Q: An aspartate sits beside a run of leucines on a helix of my target, the DUF2285 domain-containing protein from Sandaracinobacter neustonicus. How does my minibinder meet it?

The target: MVESSPVTLDEPPAAEAITAYDHAHLTLYLQLLDFAQCGGDWQQGVREIFEADPTIDPERSRHVYEAHLARARWISEKGYRGLVSGS

The starting binder: MSYEEKAKKVVELFEEYLEKDSDFSDEQIEFYEKLIDAIENRRSISAARMLLKYFGPYSDEIKEAVEELL

Here is the predicted structure of the unmutated complex.
């Protein structure tokens, strides 16, 4: 089944700046940040935010969740200003 | 003030700032628009914190208005 969402990788591309992937997934990142701040469990996050079944491949599902949450935290704390090179 | 009134104030201040200053790239504007959507439609605290971090330094008025959301 193909959803109209952007393609979601197991890990966001690693970069020192915000990437096109990050722009396409910013809503997902915000959901993850708010969810984690409320004490949300990774399994619930996979189900609600990634709209997937965390029981099918728990190790991969947890990795996907944690990798995107880590990227979201980096963007929240450090990353955006490194994207802009023009003035 | 209600949350909705506070969020509207933030949007108004940014719109006024953008009219005066064209330094923002298309990517920064897109980033801002997604943060505002999350603030207005989902009451996202993380979006408000990012807005404060990335856009608050441009104006004390904007900084203060965003802080009222938190």
């Amino acid at each position: 089944m193909v959803e109209s969402s952007p393609v979601t990788l197991d890990e966001p591309p690693a970069a020192e700046a915000i990437t096109a992937y990050d722009h396409a997934h910013l809503t997902l990142y915000l959901q993850l940040l708010d969810f984690a701040q409320c004490g949300g469990d990774w399994q619930q996050g996979v189900r609600e935010i990634f709209e997937a079944d965390p029981t099918i491949d728990p190790e991969r599902s947890r990795h996907v969740y944690e990798a995107h949450l880590a990227r979201a935290r980096w963007i929240s704390e450090k990353g955006y200003r490194g994207l802009v090179s023009g003035s | 003030m209600s949350y909705e009134e506070k969020a509207k104030k933030v949007v108004e201040l940014f719109e006024e700032y953008l009219e005066k200053d064209s330094d923002f790239s298309d990517e920064q504007i897109e980033f801002y628009e997604k943060l505002i959507d999350a603030i207005e439609n989902r009451r996202s605290i993380s979006a408000a914190r990012m807005l404060l971090k990335y856009f608050g330094p441009y104006s004390d008025e904007i900084k203060e208005a965003v802080e009222e959301l938190l």

A: That aspartate, target D34, hydrogen-bonds to binder S44, I45 and S46, where the binder's third helix begins. Nearby, binder F31 rests on target L26, and binder L35, A47 and M50 on target L30. All structures and outcomes here are computed predictions, so experiments might disagree.

Q: Is the I45→Q/A47→I mutant a worse binder than the start?

A: Yes, it is predicted to bind far worse. Binder I45 originally bonds to target D34 through its backbone, and A47 sits against target L30. The mutant has no reliable placement. Isoleucine may crowd the alanine's space, though neither swap is isolated.

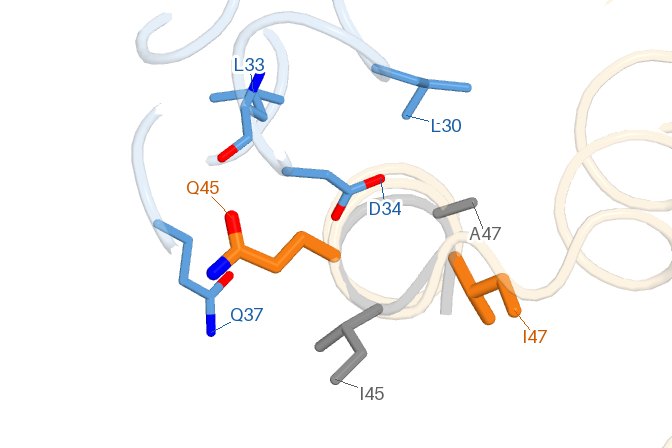
I45→Q/A47→I overlaid on the earlier pose, with old side chains gray, new ones orange, and target L30, L33, D34 and Q37 blue. Each close-up shows one of several predicted models, with close polar atoms joined by dashes; the description keeps to bonds found in a majority of the models.

Q: Is it correct that I45→K alone outperforms the start?

A: No, predicted performance is on par. The backbone bond to target D34 fades to a glancing contact. This side chain's identity seems to matter little.

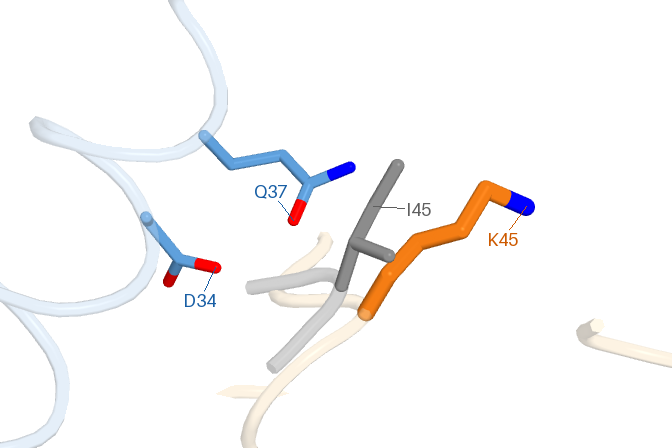
I45→K beside target D34 and Q37.

Q: Is E27→D/R49→M predicted to bind more strongly?

A: No, far more weakly, with no convincing bound arrangement. Shortening binder E27 may withdraw it from target L83, and methionine cannot replace R49's hydrogen bond to target Q37. Either could be responsible.

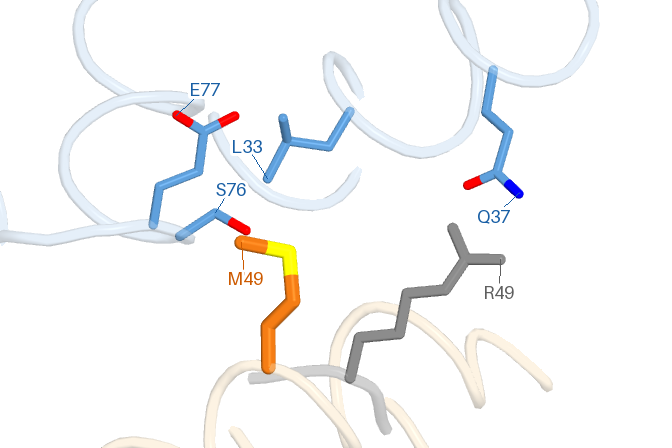
R49→M overlaid on the earlier pose, near target L33, Q37, S76 and E77.

Q: Could F31→M/M50→Y boost binding?

A: No, predicted binding falls sharply, and the pose becomes uncertain. Binder F31's ring, which lay against target H23 and L26, is gone. Meanwhile a rigid tyrosine may not fit where flexible M50 met target L30, I75 and S76.

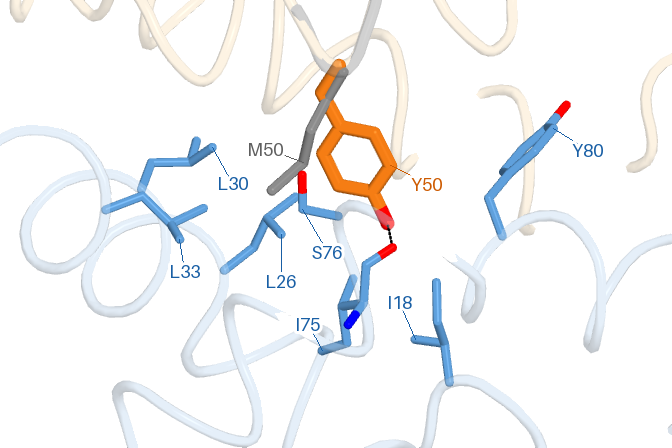
M50→Y among target L30, L33, I75, S76 and Y80.

Q: If K34→T/I45→K/M50→L were built, would it beat the start?

A: Most likely, according to the predictions, and it becomes the best design so far. Binder T34 still touches target L26 but loses lysine's bond to the H23 backbone. Binder K45 keeps the backbone bond to target D34, while L50 retains only target S76 of methionine's partners.

Elsewhere, binder K53 gains a bond to target S76's backbone, and binder Y54 trades bonds to target I75 and G79 for contact with V84. No single swap can take the credit.

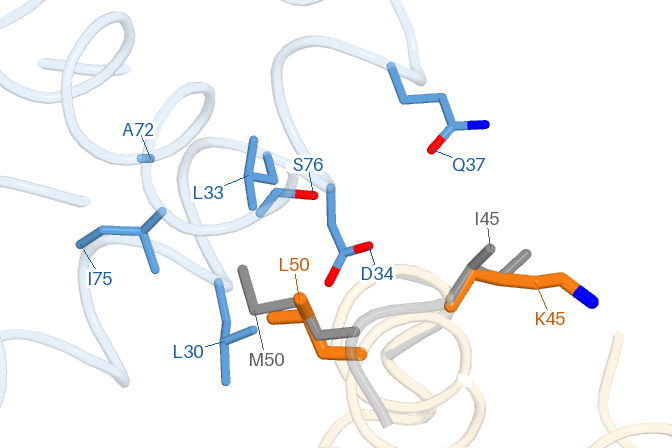
M50→L and I45→K near target L30, D34, I75 and S76.

Q: Does adding A47→V make that design a worse binder?

A: Yes, far worse in the prediction, with no dependable pose. Binder A47 lies against target L30, and valine adds just two methyl groups. The likely lesson is that this spot has no spare room.

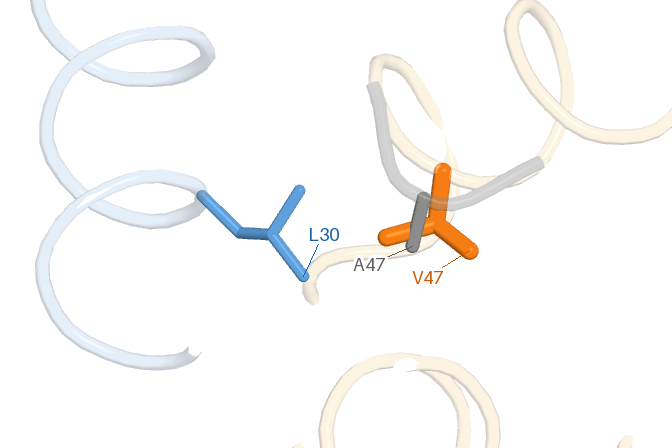
A47→V next to target L30.

Q: Is it fair to say T34→D/L50→F outperforms the best design so far?

A: No, it is predicted to underperform badly. The binder's new aspartate still meets target L26, and F50 reaches target L30 and L33 as well as S76. More contact need not help: a charge against leucine, or an oversized ring, could cost more than it brings.

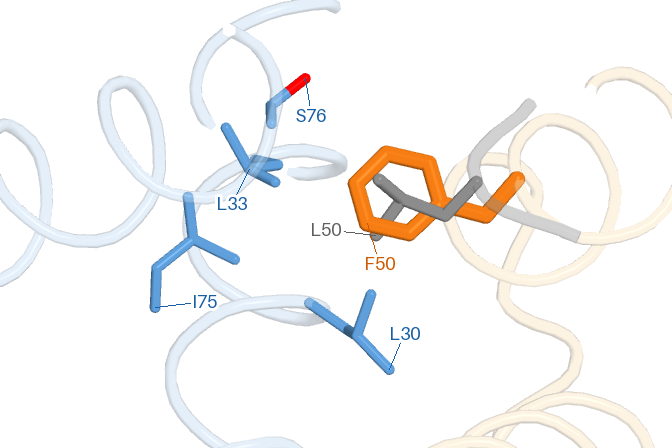
L50→F among target L30, L33, I75 and S76.

Q: Is T34→K/I36→V/L51→F expected to bind more strongly?

A: No, more weakly. Binder position 34 touches target L26 either way, and positions 36 and 51 have no steady target contact before or after. The contacts don't explain the decline.

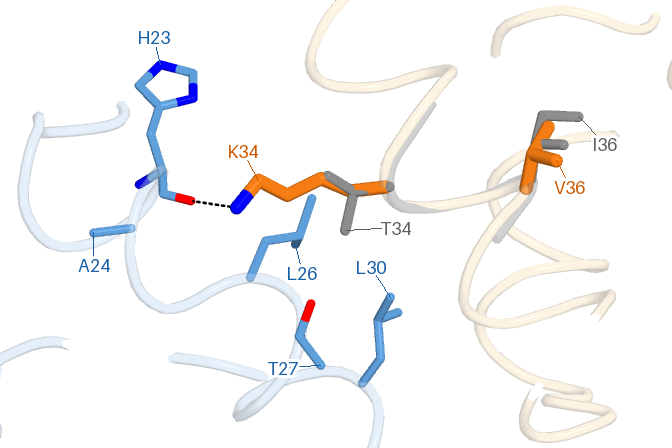
T34→K and I36→V with target H23, L26, T27 and L30.

Q: Could F31→Y/Y54→R strengthen binding?

A: No, modelled binding drops steeply. Binder F31 touches target L26, Y80 and L83, whereas tyrosine keeps only L26. Binder Y54 lies against target Y80, R81 and V84, whereas arginine merely grazes L83. Both swaps add polarity, which plausibly suits this greasy patch poorly.

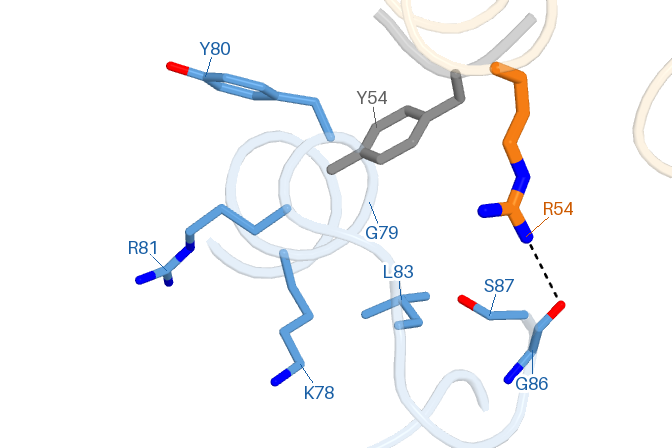
Y54→R near target Y80, R81 and L83.

Q: Would an R42→L mutant beat the best design so far?

A: Probably not; they are predicted to be even, so it is set aside. Binder R42 only brushes target T27 and Q31. Leucine settles against Q31 without evident benefit.

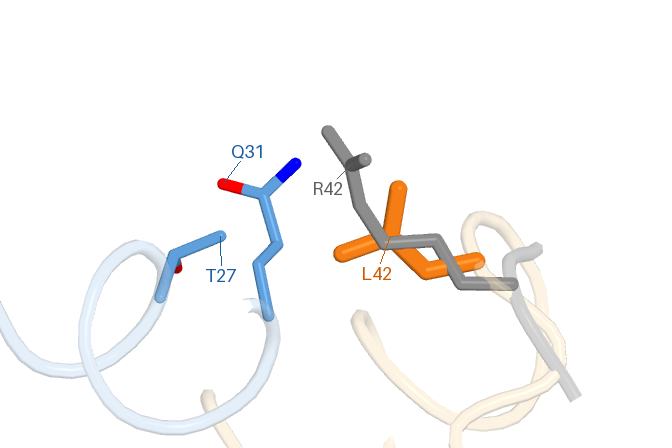
R42→L beside target T27 and Q31.

Q: Is the binder worse after L35→N?

A: No, it is predicted to bind better, and the swap is kept. Binder L35 leaned on target L30, which asparagine hardly reaches. However, binder E30 gains a hydrogen bond to target H23 and packing against H23 and L26, while some other contacts lapse, including binder F31's with L26. Any benefit may therefore be indirect.

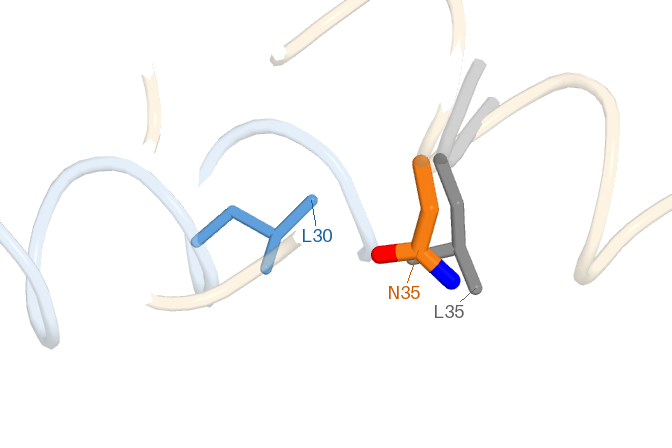
L35→N next to target L30.

Q: Is it correct that R42→K/Y54→K outperforms this new design?

A: No, it falls far behind in the prediction. Binder K42 just skims target Q31, much as arginine did. Binder K54 keeps contact with target Y80 but loses tyrosine's bonds to the S76 and E77 backbones, and binder E30's bond to target H23 disappears. Positive charge at 54 may be unwelcome.

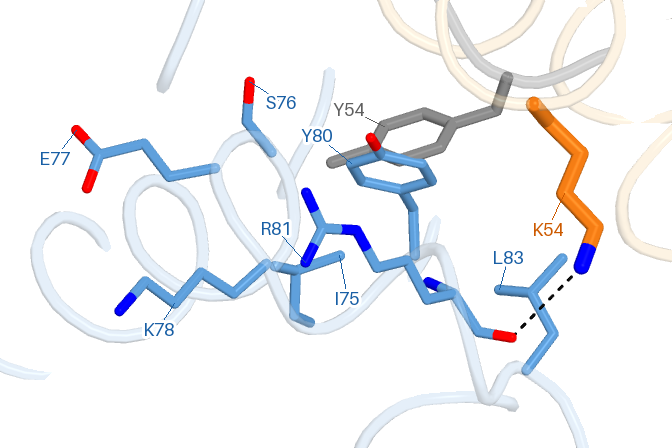
Y54→K near target S76, E77 and Y80.

Q: Is R42→L/Y54→I predicted to bind more strongly?

A: Yes, far more strongly, making it the best design so far. Binder L42 rests on target Q31, and I54 gives up tyrosine's hydrogen bonds to nestle against target Y80 and V84. Binder E27 takes over from E30 in bonding to target H23, and binder F31 reaches target I18.

Since R42→L was neutral earlier, compact hydrophobic packing at 54 is the likelier cause, although that swap is not tested alone.

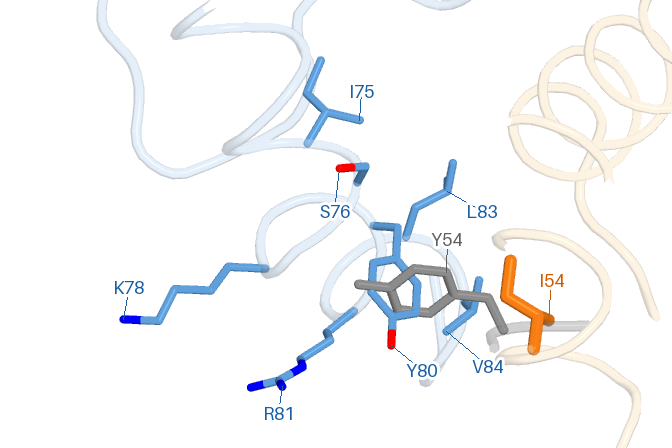
Y54→I among target S76, Y80, L83 and V84.

Q: Could K45→E/R49→H boost binding?

A: No, it is expected to reduce binding greatly. Binder position 45 loses its backbone bond to target D34, position 49 loses its light touch on target Q37, and the pose shifts. Glutamate may be repelled by that aspartate, but the histidine could contribute too.

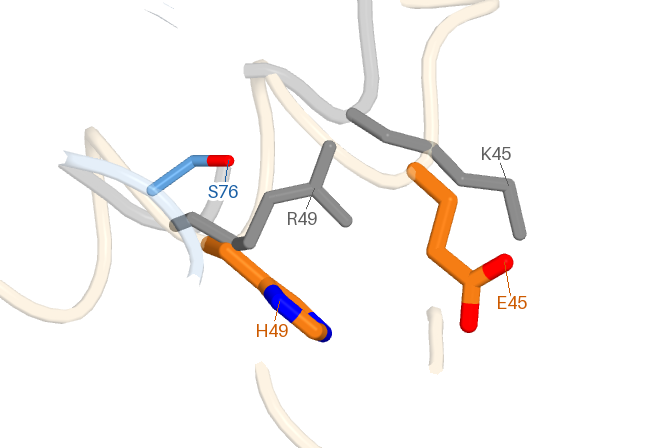
K45→E/R49→H with target S76, the old binder overlaid on the new pose.

Q: If Y32→M were built, would it beat the best design so far?

A: Probably not; it is predicted to fall far short. Binder Y32 covers target V84, while methionine finds no lasting partner. The broad ring apparently supplies packing that a slender chain cannot.

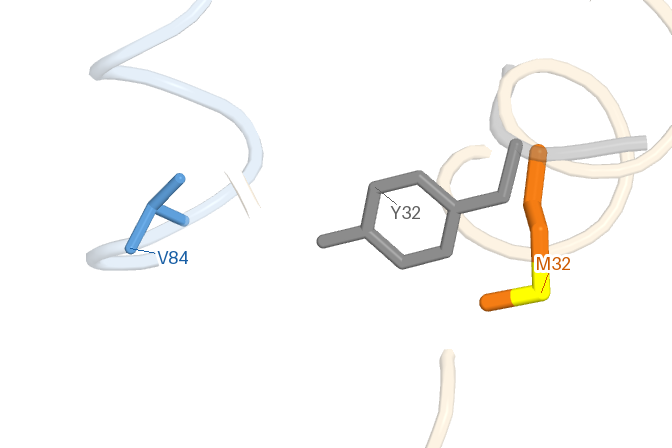
Y32→M beside target V84.

Q: Is the binder worse after K8→R/N35→L?

A: No, predicted binding is about the same, and neither swap is kept. Binder position 8 makes no steady target contact either way. L35 regains target L30, and binder L50 regains target S76. Asparagine at 35 thus seems dispensable in this setting.

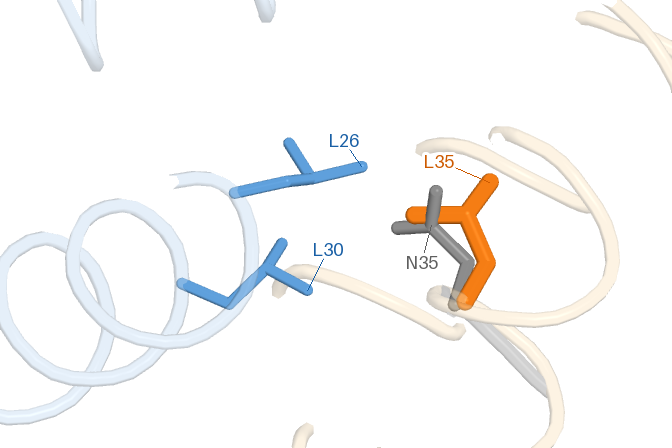
N35→L near target L26 and L30.

Q: Which design comes out best overall?

A: The one carrying K34→T/L35→N/R42→L/I45→K/M50→L/Y54→I, predicted to bind far better than the start, with a confidently modelled interface.

Its sequence: MSYEEKAKKVVELFEEYLEKDSDFSDEQIEFYETNIDAIENLRSKSAARLLLKIFGPYSDEIKEAVEELL

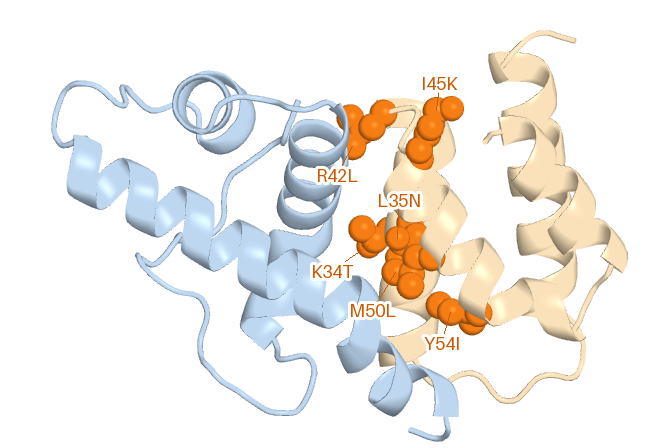
The whole final complex, with the target pale blue, the binder pale orange, and side chains that differ from the start as orange spheres.

Q: What does this target want from a binder?

A: The predictions favor a polar anchor beside a hydrophobic patch. Binder S44, S46 and the backbone at 45 hydrogen-bond to target D34, while binder E27 bonds to target H23, and binder Q28 and K53 to the target's backbone.

For packing, they favor binder F31 spanning target I18, L26, I75, Y80 and L83, binder Y32 over target V84, and compact hydrophobic residues at binder 50 and 54 against target Y80. Binder 47 is best left as alanine against target L30, while 35 and 42 are more forgiving.

They most clearly disfavor enlarging binder 47 or losing the ring at 32. Less certainly, since those swaps come in pairs, they disfavor aromatics at binder 50, positive charge at 54, acids at 34 or 45, and replacing R49.